# Designing a minibinder against a bacterial thioredoxin

The target is a thiol-disulfide isomerase/thioredoxin from Pseudomonadota, possibly one domain of a larger protein. The binding site is mostly loops, with a stretch of helix and a little strand.

Target sequence: MAAAWRGGPLPALHLATLDGGRVHLPHDFSGRPLLVNVWASWCPPCIEEMPELDRFAREQGTEGVQVLGLALDEPDAVRAFLERVPVRYPLAIDAPGPADAGVRLGNPRGMLPYSVLVSADGRLLKQKIGPFEPGEIDRWAGP

The 65-residue starting binder: EWERLEVEYFSSKGFLTVQVYAKDDKLFQVYIDEDNEIIVYSEKTGKWYTLKPDENVYELLEKIR

Folding the sequences together gives this model.
Amino acid sequence: MAAAWRGGPLPALHLATLDGGRVHLPHDFSGRPLLVNVWASWCPPCIEEMPELDRFAREQGTEGVQVLGLALDEPDAVRAFLERVPVRYPLAIDAPGPADAGVRLGNPRGMLPYSVLVSADGRLLKQKIGPFEPGEIDRWAGP
Amino acid sequence: EWERLEVEYFSSKGFLTVQVYAKDDKLFQVYIDEDNEIIVYSEKTGKWYTLKPDENVYELLEKIR
């Protein structure tokens, strides 16, 4: 099973959501660019950047870059966290491990936070390890 | 030899992360802030811990940057 690499197609990922549903990467997000932010509720720099991610996602509306948060965490921990720090962008969940969705998205070392930008046709455009500075997302993910 | 540290400095946020390995096995993910508050995530157990050691680990790691 190969991980994504810059310029290549994203592998098909089928991930659970908190409401008992599923999301399918990259297929469910085809037609617009997608930013996937890989995080965990215990990861302090992940948490610090979440308001900036939420601001960015809200400003993109229905025509801009889509945002998906991918928690490598237990569902109950994520639910408890979100009661204190709600975000409006959709979230998916995977169990952390050596072959988790973060690894498959091109993060074999598992460093968090980790973000990727995916093109409208499902190709990996950019990767970033570490939190976004204020305003950085707009330059990194924007035209 | 069998233990290896990988250190990453996050630019303006004042966080360090340290990945701890034994050979090819990742054992811990460590996050340290400017106040020397430390989170350790154990890959083996899936649990995490908060530490505030007497020695200032953040300053030590910054010195060797």

The binder's strands face target Trp42 to Glu49, Arg109 to Pro113, and Ile129 to Glu133. Every structure and binding outcome here is computed, not measured. Each trial mutates the running best, initially the starting binder, and is compared with it.

Trial 1. True or false: Phe10Tyr with Phe15Tyr would cost the binder some binding. Binder Phe10 rests on target Pro45 and Ile129 to Pro131, and Phe15 on Pro44, Pro45 and Glu48. Prediction: true, much binding is lost. No reliable complex emerges. Each ring gains a hydroxyl, and either could be responsible.

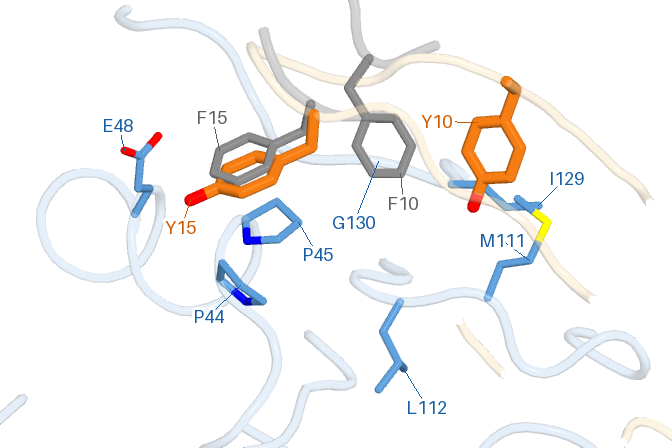
Phe10Tyr and Phe15Tyr near target Pro44, Pro45, Glu48 and Leu112, with old side chains gray, new ones orange and target residues blue. Here and below, any dashes link polar atoms that lie close in one sampled model; some don't hold up in repeat predictions, and the text doesn't count them.

Trial 2. What is the expected outcome of Gln19Val with Tyr41Phe? Binder Gln19 lies against target Met111, and Tyr41 against Trp42. Prediction: probably much weaker binding. The model finds no convincing placement. Both mutations remove polar groups, but their effects cannot be separated.

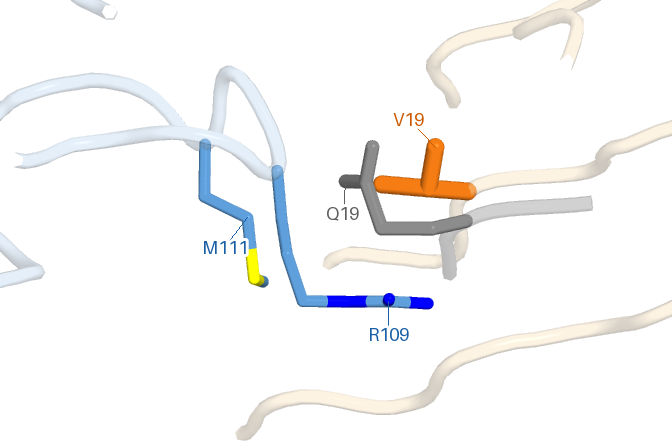
Gln19Val beside target Arg109 and Met111.

Trial 3. Does Tyr31Phe with Trp48Met improve recognition? Binder Tyr31 covers target Trp42 to Pro45 and Leu112, hydrogen-bonding to the Leu112 backbone, while Trp48 leans on Trp42. Prediction: no, recognition worsens sharply. The binding mode becomes uncertain. Phenylalanine cannot make that hydrogen bond and methionine offers no ring, so either loss may matter.

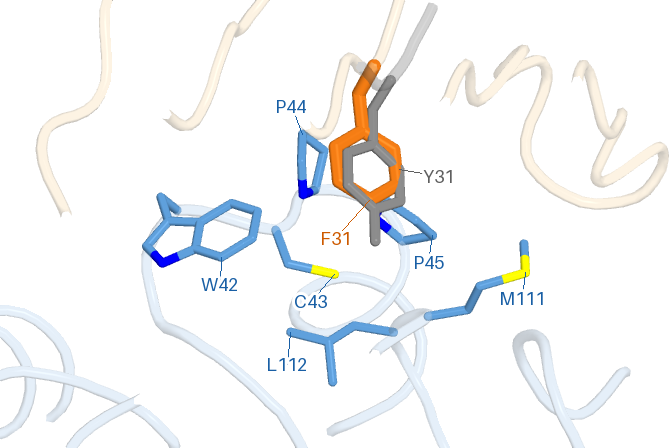
Tyr31Phe among target Trp42, Cys43, Pro44, Pro45 and Leu112.

Trial 4. Keep, cut or indifferent: Phe10Tyr with Tyr41His? Binder Phe10 touches target Pro45 and Ile129 to Pro131, and Tyr41 touches Trp42. Prediction: cut; binding worsens. Tyr10 hydrogen-bonds to the Leu112 backbone and His41 to Trp42, but Tyr10 leaves Ile129 and binder Tyr31 stops packing against Leu112. The new bonds may not repay the cost of burying polar groups.

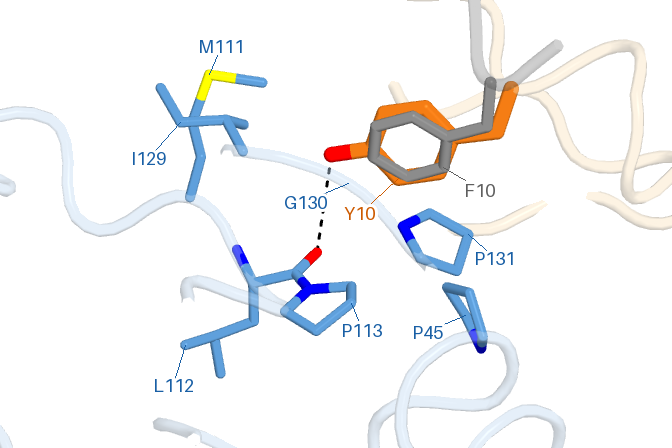
Phe10Tyr near target Pro45, Leu112, Ile129 and Pro131.

Trial 5. True or false: Phe15Tyr with Thr17Val would weaken binding. Binder Phe15 meets target Pro44, Pro45 and Glu48, and Thr17 meets Met111. Prediction: false; binding improves, giving a new running best. Tyr15 adds a hydrogen bond to Glu48, and Val17 offers Met111 a fully nonpolar surface; either could help. Elsewhere, binder Phe10 reaches Met111 and Gln19 bonds to the Arg109 backbone, while Ser12 loses its hydrogen bond to Glu133.

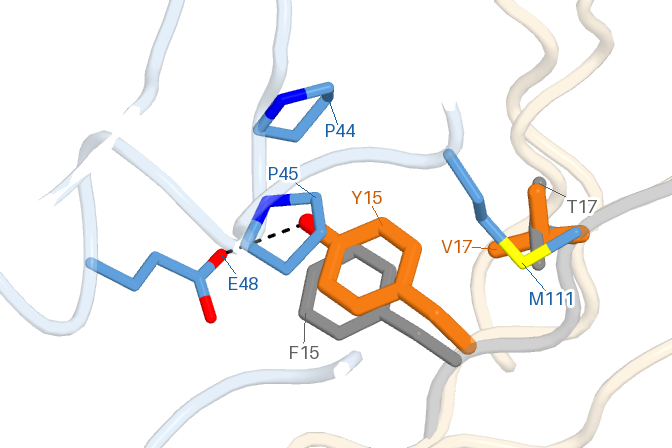
Phe15Tyr and Thr17Val with target Pro44, Pro45, Glu48 and Met111.

Trial 6. What should we expect from Tyr15Ala with Tyr31Ser? Both binder tyrosines cover target Pro44 and Pro45, with Tyr15 bonding to Glu48 and Tyr31 to the Leu112 backbone. Prediction: probably greatly diminished binding. No dependable pose appears, plausibly because such small side chains leave the prolines uncovered.

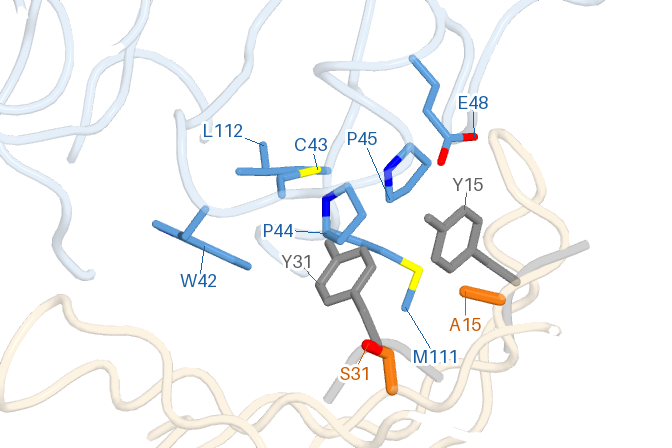
Tyr15Ala and Tyr31Ser around target Trp42, Pro44, Pro45, Glu48 and Leu112.

Trial 7. Does Phe10Trp with Tyr15Trp confer better recognition? Binder Phe10 sits among target Pro45, Met111 and Ile129 to Pro131, and Tyr15 on Pro44, Pro45 and Glu48. Prediction: no, recognition is far worse. Trp15 preserves the tyrosine's contacts, hydrogen bond included, and Trp10 trades Met111 for Leu112 and Pro113. These contacts do not explain so large a drop, though the extra bulk may strain the fit.

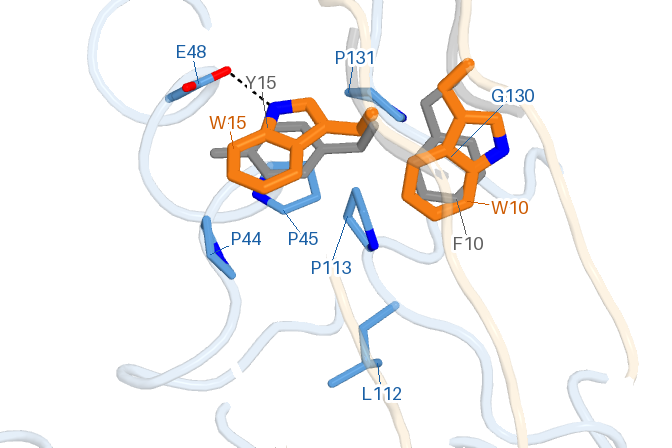
Phe10Trp and Tyr15Trp near target Pro44, Pro45, Glu48, Leu112 and Pro113.

Trial 8. What is the call on Phe10Met with Ile39Thr? Binder Phe10 spans target Pro45, Met111 and Ile129 to Pro131, while Ile39 touches Pro44. Prediction: indifferent; binding is about flat, so the running best stands. Met10 contacts Pro45, Pro113 and Gly130, and Thr39 stays on Pro44. A flexible nonpolar chain seems able to replace the ring, unless the two effects cancel.

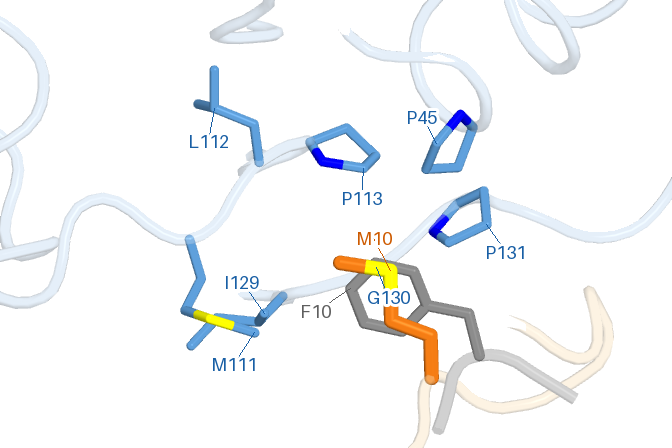
Phe10Met among target Pro45, Met111, Pro113, Gly130 and Pro131.

Trial 9. True or false: Phe10Tyr with Tyr15Phe would cost some binding. Binder Phe10 occupies the patch between target Pro45 and Pro131, and Tyr15 bonds to Glu48. Prediction: true, binding declines. Tyr10 again gains the Leu112 backbone bond and loses Ile129, while Phe15 cannot hydrogen-bond to Glu48. Together with trials 1, 4 and 5, this suggests a hydroxyl suits position 15 better than position 10.

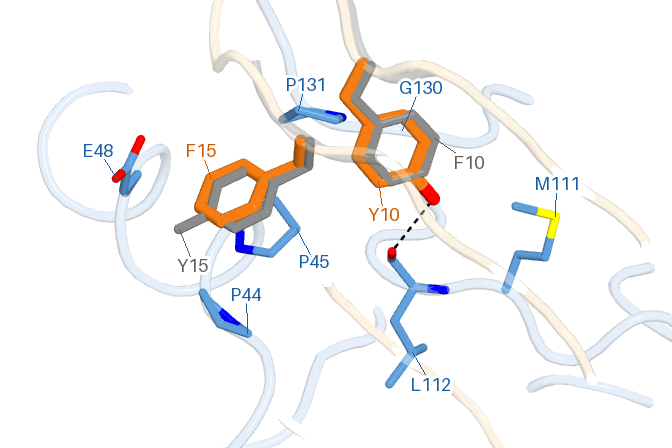
Phe10Tyr and Tyr15Phe with target Pro44, Pro45, Glu48, Leu112 and Pro131.

Trial 10. What is the likely outcome of Phe10Leu with Tyr15Lys? The two binder rings share target Pro45, with Phe10 extending to Pro131 and Tyr15 to Glu48. Prediction: probably far weaker binding. No credible complex forms in the model. Lysine could in principle pair with Glu48, but removing both rings likely sacrifices too much packing.

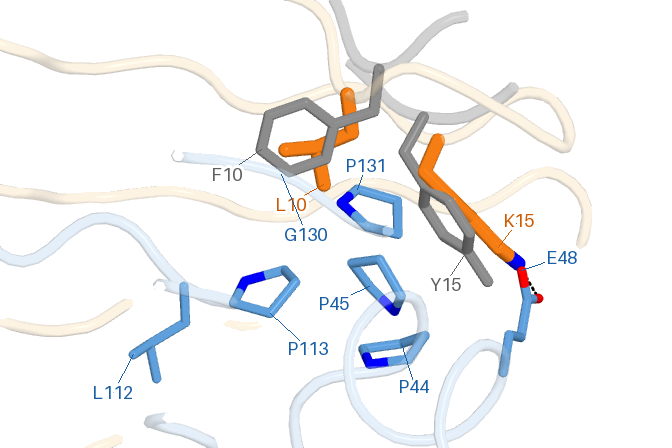
Phe10Leu and Tyr15Lys near target Pro44, Pro45, Glu48 and Pro131.

Trial 11. Does Ser12Ala with Asp33Asn improve recognition? Binder Ser12, in a loop, touches target Glu133, while Asp33 has no stable target contact. Prediction: yes, recognition improves, and this becomes the running best. Ala12 touches both Pro131 and Glu133, and binder Phe10 picks up Leu112. A methyl group may suit the proline better than an unpaired hydroxyl does. Asn33 stays clear of the target, though removing a negative charge could also contribute.

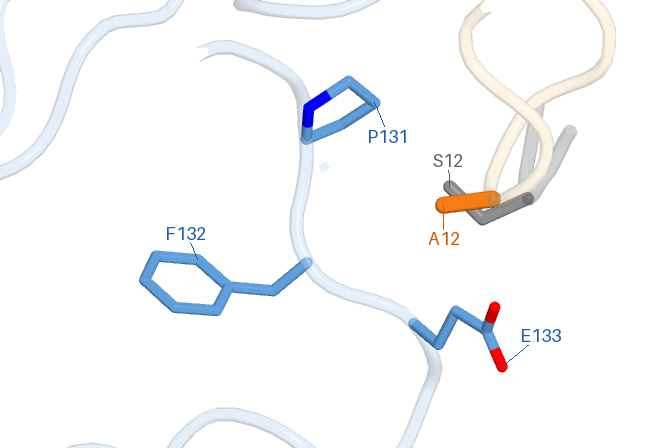
Ser12Ala beside target Pro131, Phe132 and Glu133.

Trial 12. Keep, cut or indifferent: Phe10His with Tyr21Phe? Binder Phe10 now contacts target Pro45, Met111, Leu112 and Ile129 to Pro131, whereas Tyr21 only grazes Arg109. Prediction: cut; binding falls steeply. The binder cannot be placed with confidence. A polar histidine on this nonpolar patch is the likelier cause, but it is not tested alone.

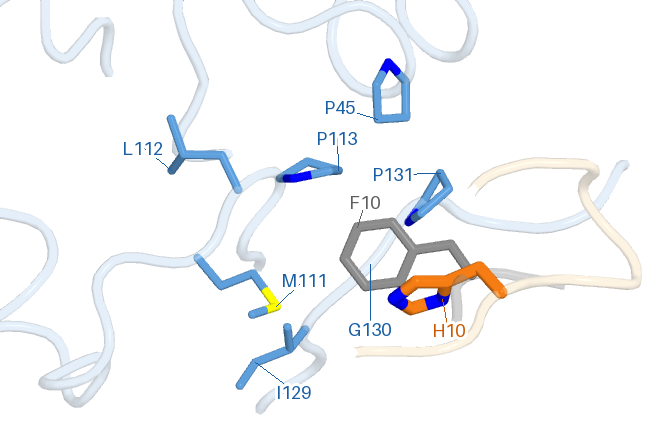
Phe10His among target Pro45, Met111, Leu112, Ile129 and Pro131.

Trial 13. True or false: Ser11Asn with Lys47Glu would reduce binding. Binder Ser11 brushes target Glu133, and Lys47 has no lasting contact. Prediction: true, and by a wide margin. No trustworthy pose results, which such sparse contacts do not explain. An altered loop shape or the charge reversal might be responsible.

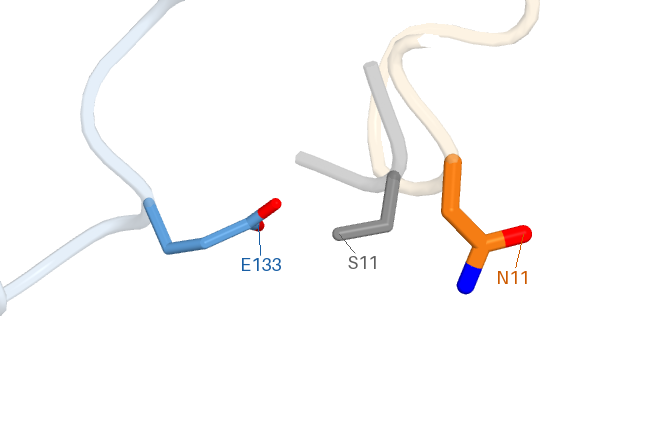
Ser11Asn next to target Glu133.

Trial 14. What is expected of Ser11Asn with Ile39Tyr? Binder Ser11 lightly touches target Glu133, and Ile39 rests on Pro44. Prediction: probably much poorer binding. Again the complex is unresolved. Suspicion falls on Asn11, shared with the previous trial, although a bulky Tyr39 could also crowd Pro44.

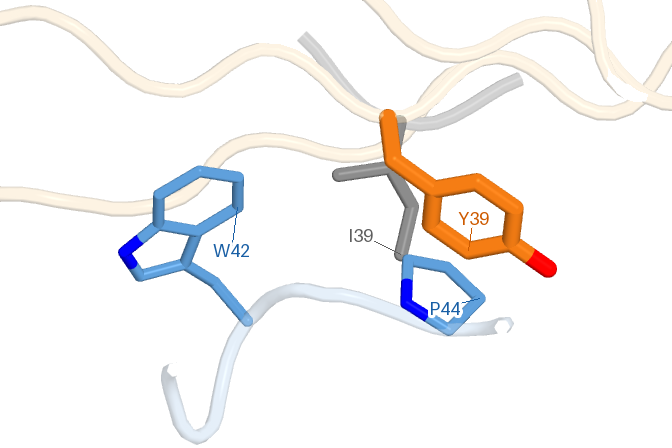
Ile39Tyr beside target Trp42 and Pro44.

Trial 15. Does Glu6Tyr with Leu16Ile confer improved recognition? Binder Glu6 forms a salt bridge with target Arg109, and Leu16 makes no consistent contact. Prediction: yes, recognition improves, and both mutations join the running best. Tyr6 lies against Arg109, and binder Gln29 gains a hydrogen bond to the Gly110 backbone, while Glu8 lets go of Arg109 and Phe10 of Leu112. A ring against arginine may be worth more than an exposed salt bridge. Ile16 still does not touch the target, but its branched side chain could steady the strand.

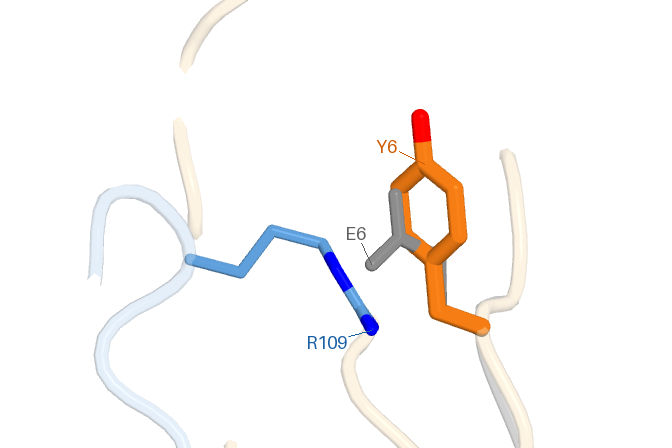
Glu6Tyr beside target Arg109.

Trial 16. What is the call on Tyr6Met with Ile39Val? Binder Tyr6 lies against target Arg109, and Ile39 against Pro44. Prediction: cut; binding worsens greatly. The binder adopts a different pose, with Met6 on Trp42 and Val39 on Met111. The original contacts may have helped fix its orientation.

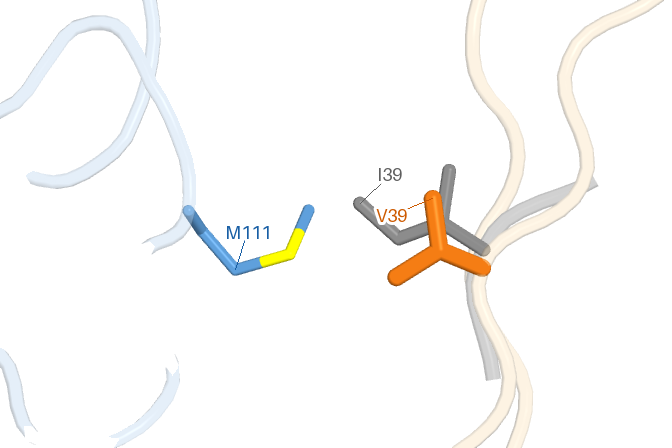
Ile39Val with target Met111.

The best design overall comes from trial 15 and carries Glu6Tyr, Ser12Ala, Phe15Tyr, Leu16Ile, Thr17Val and Asp33Asn. It is predicted to bind far better than the starting binder, with a confidently modelled interface.

Final sequence: EWERLYVEYFSAKGYIVVQVYAKDDKLFQVYINEDNEIIVYSEKTGKWYTLKPDENVYELLEKIR

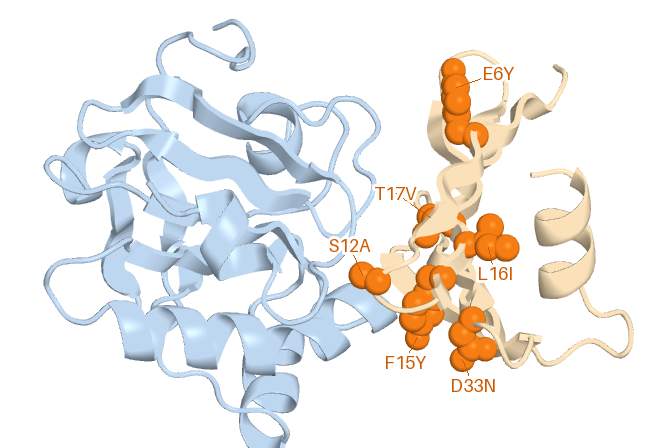
The final complex, with the target pale blue, the binder pale orange and side chains that differ from the start as orange spheres.

So what does this target want? The predictions favor aromatic cover over its Trp42, Pro44 and Pro45. Binder Tyr15 and Tyr31 supply it while hydrogen-bonding to target Glu48 and the Leu112 backbone, supported by Ile39, Tyr41 and Trp48. Binder position 10 appears to need a nonpolar side chain between target Pro45 and Pro131: phenylalanine, or possibly methionine.

Around that core, the predictions favor binder Val17 on target Met111, a small Ala12 by Pro131, Ser11 by Glu133, and Tyr6 on Arg109. Binder Gln19, Lys26 and Gln29 add hydrogen bonds to the backbone of target Arg109 and Gly110.

They argue against tyrosine or histidine at binder position 10, tryptophan at both 10 and 15, asparagine at 11, and stripping the rings from 15 and 31. Because every trial changes two residues, these preferences are inferred from pairs.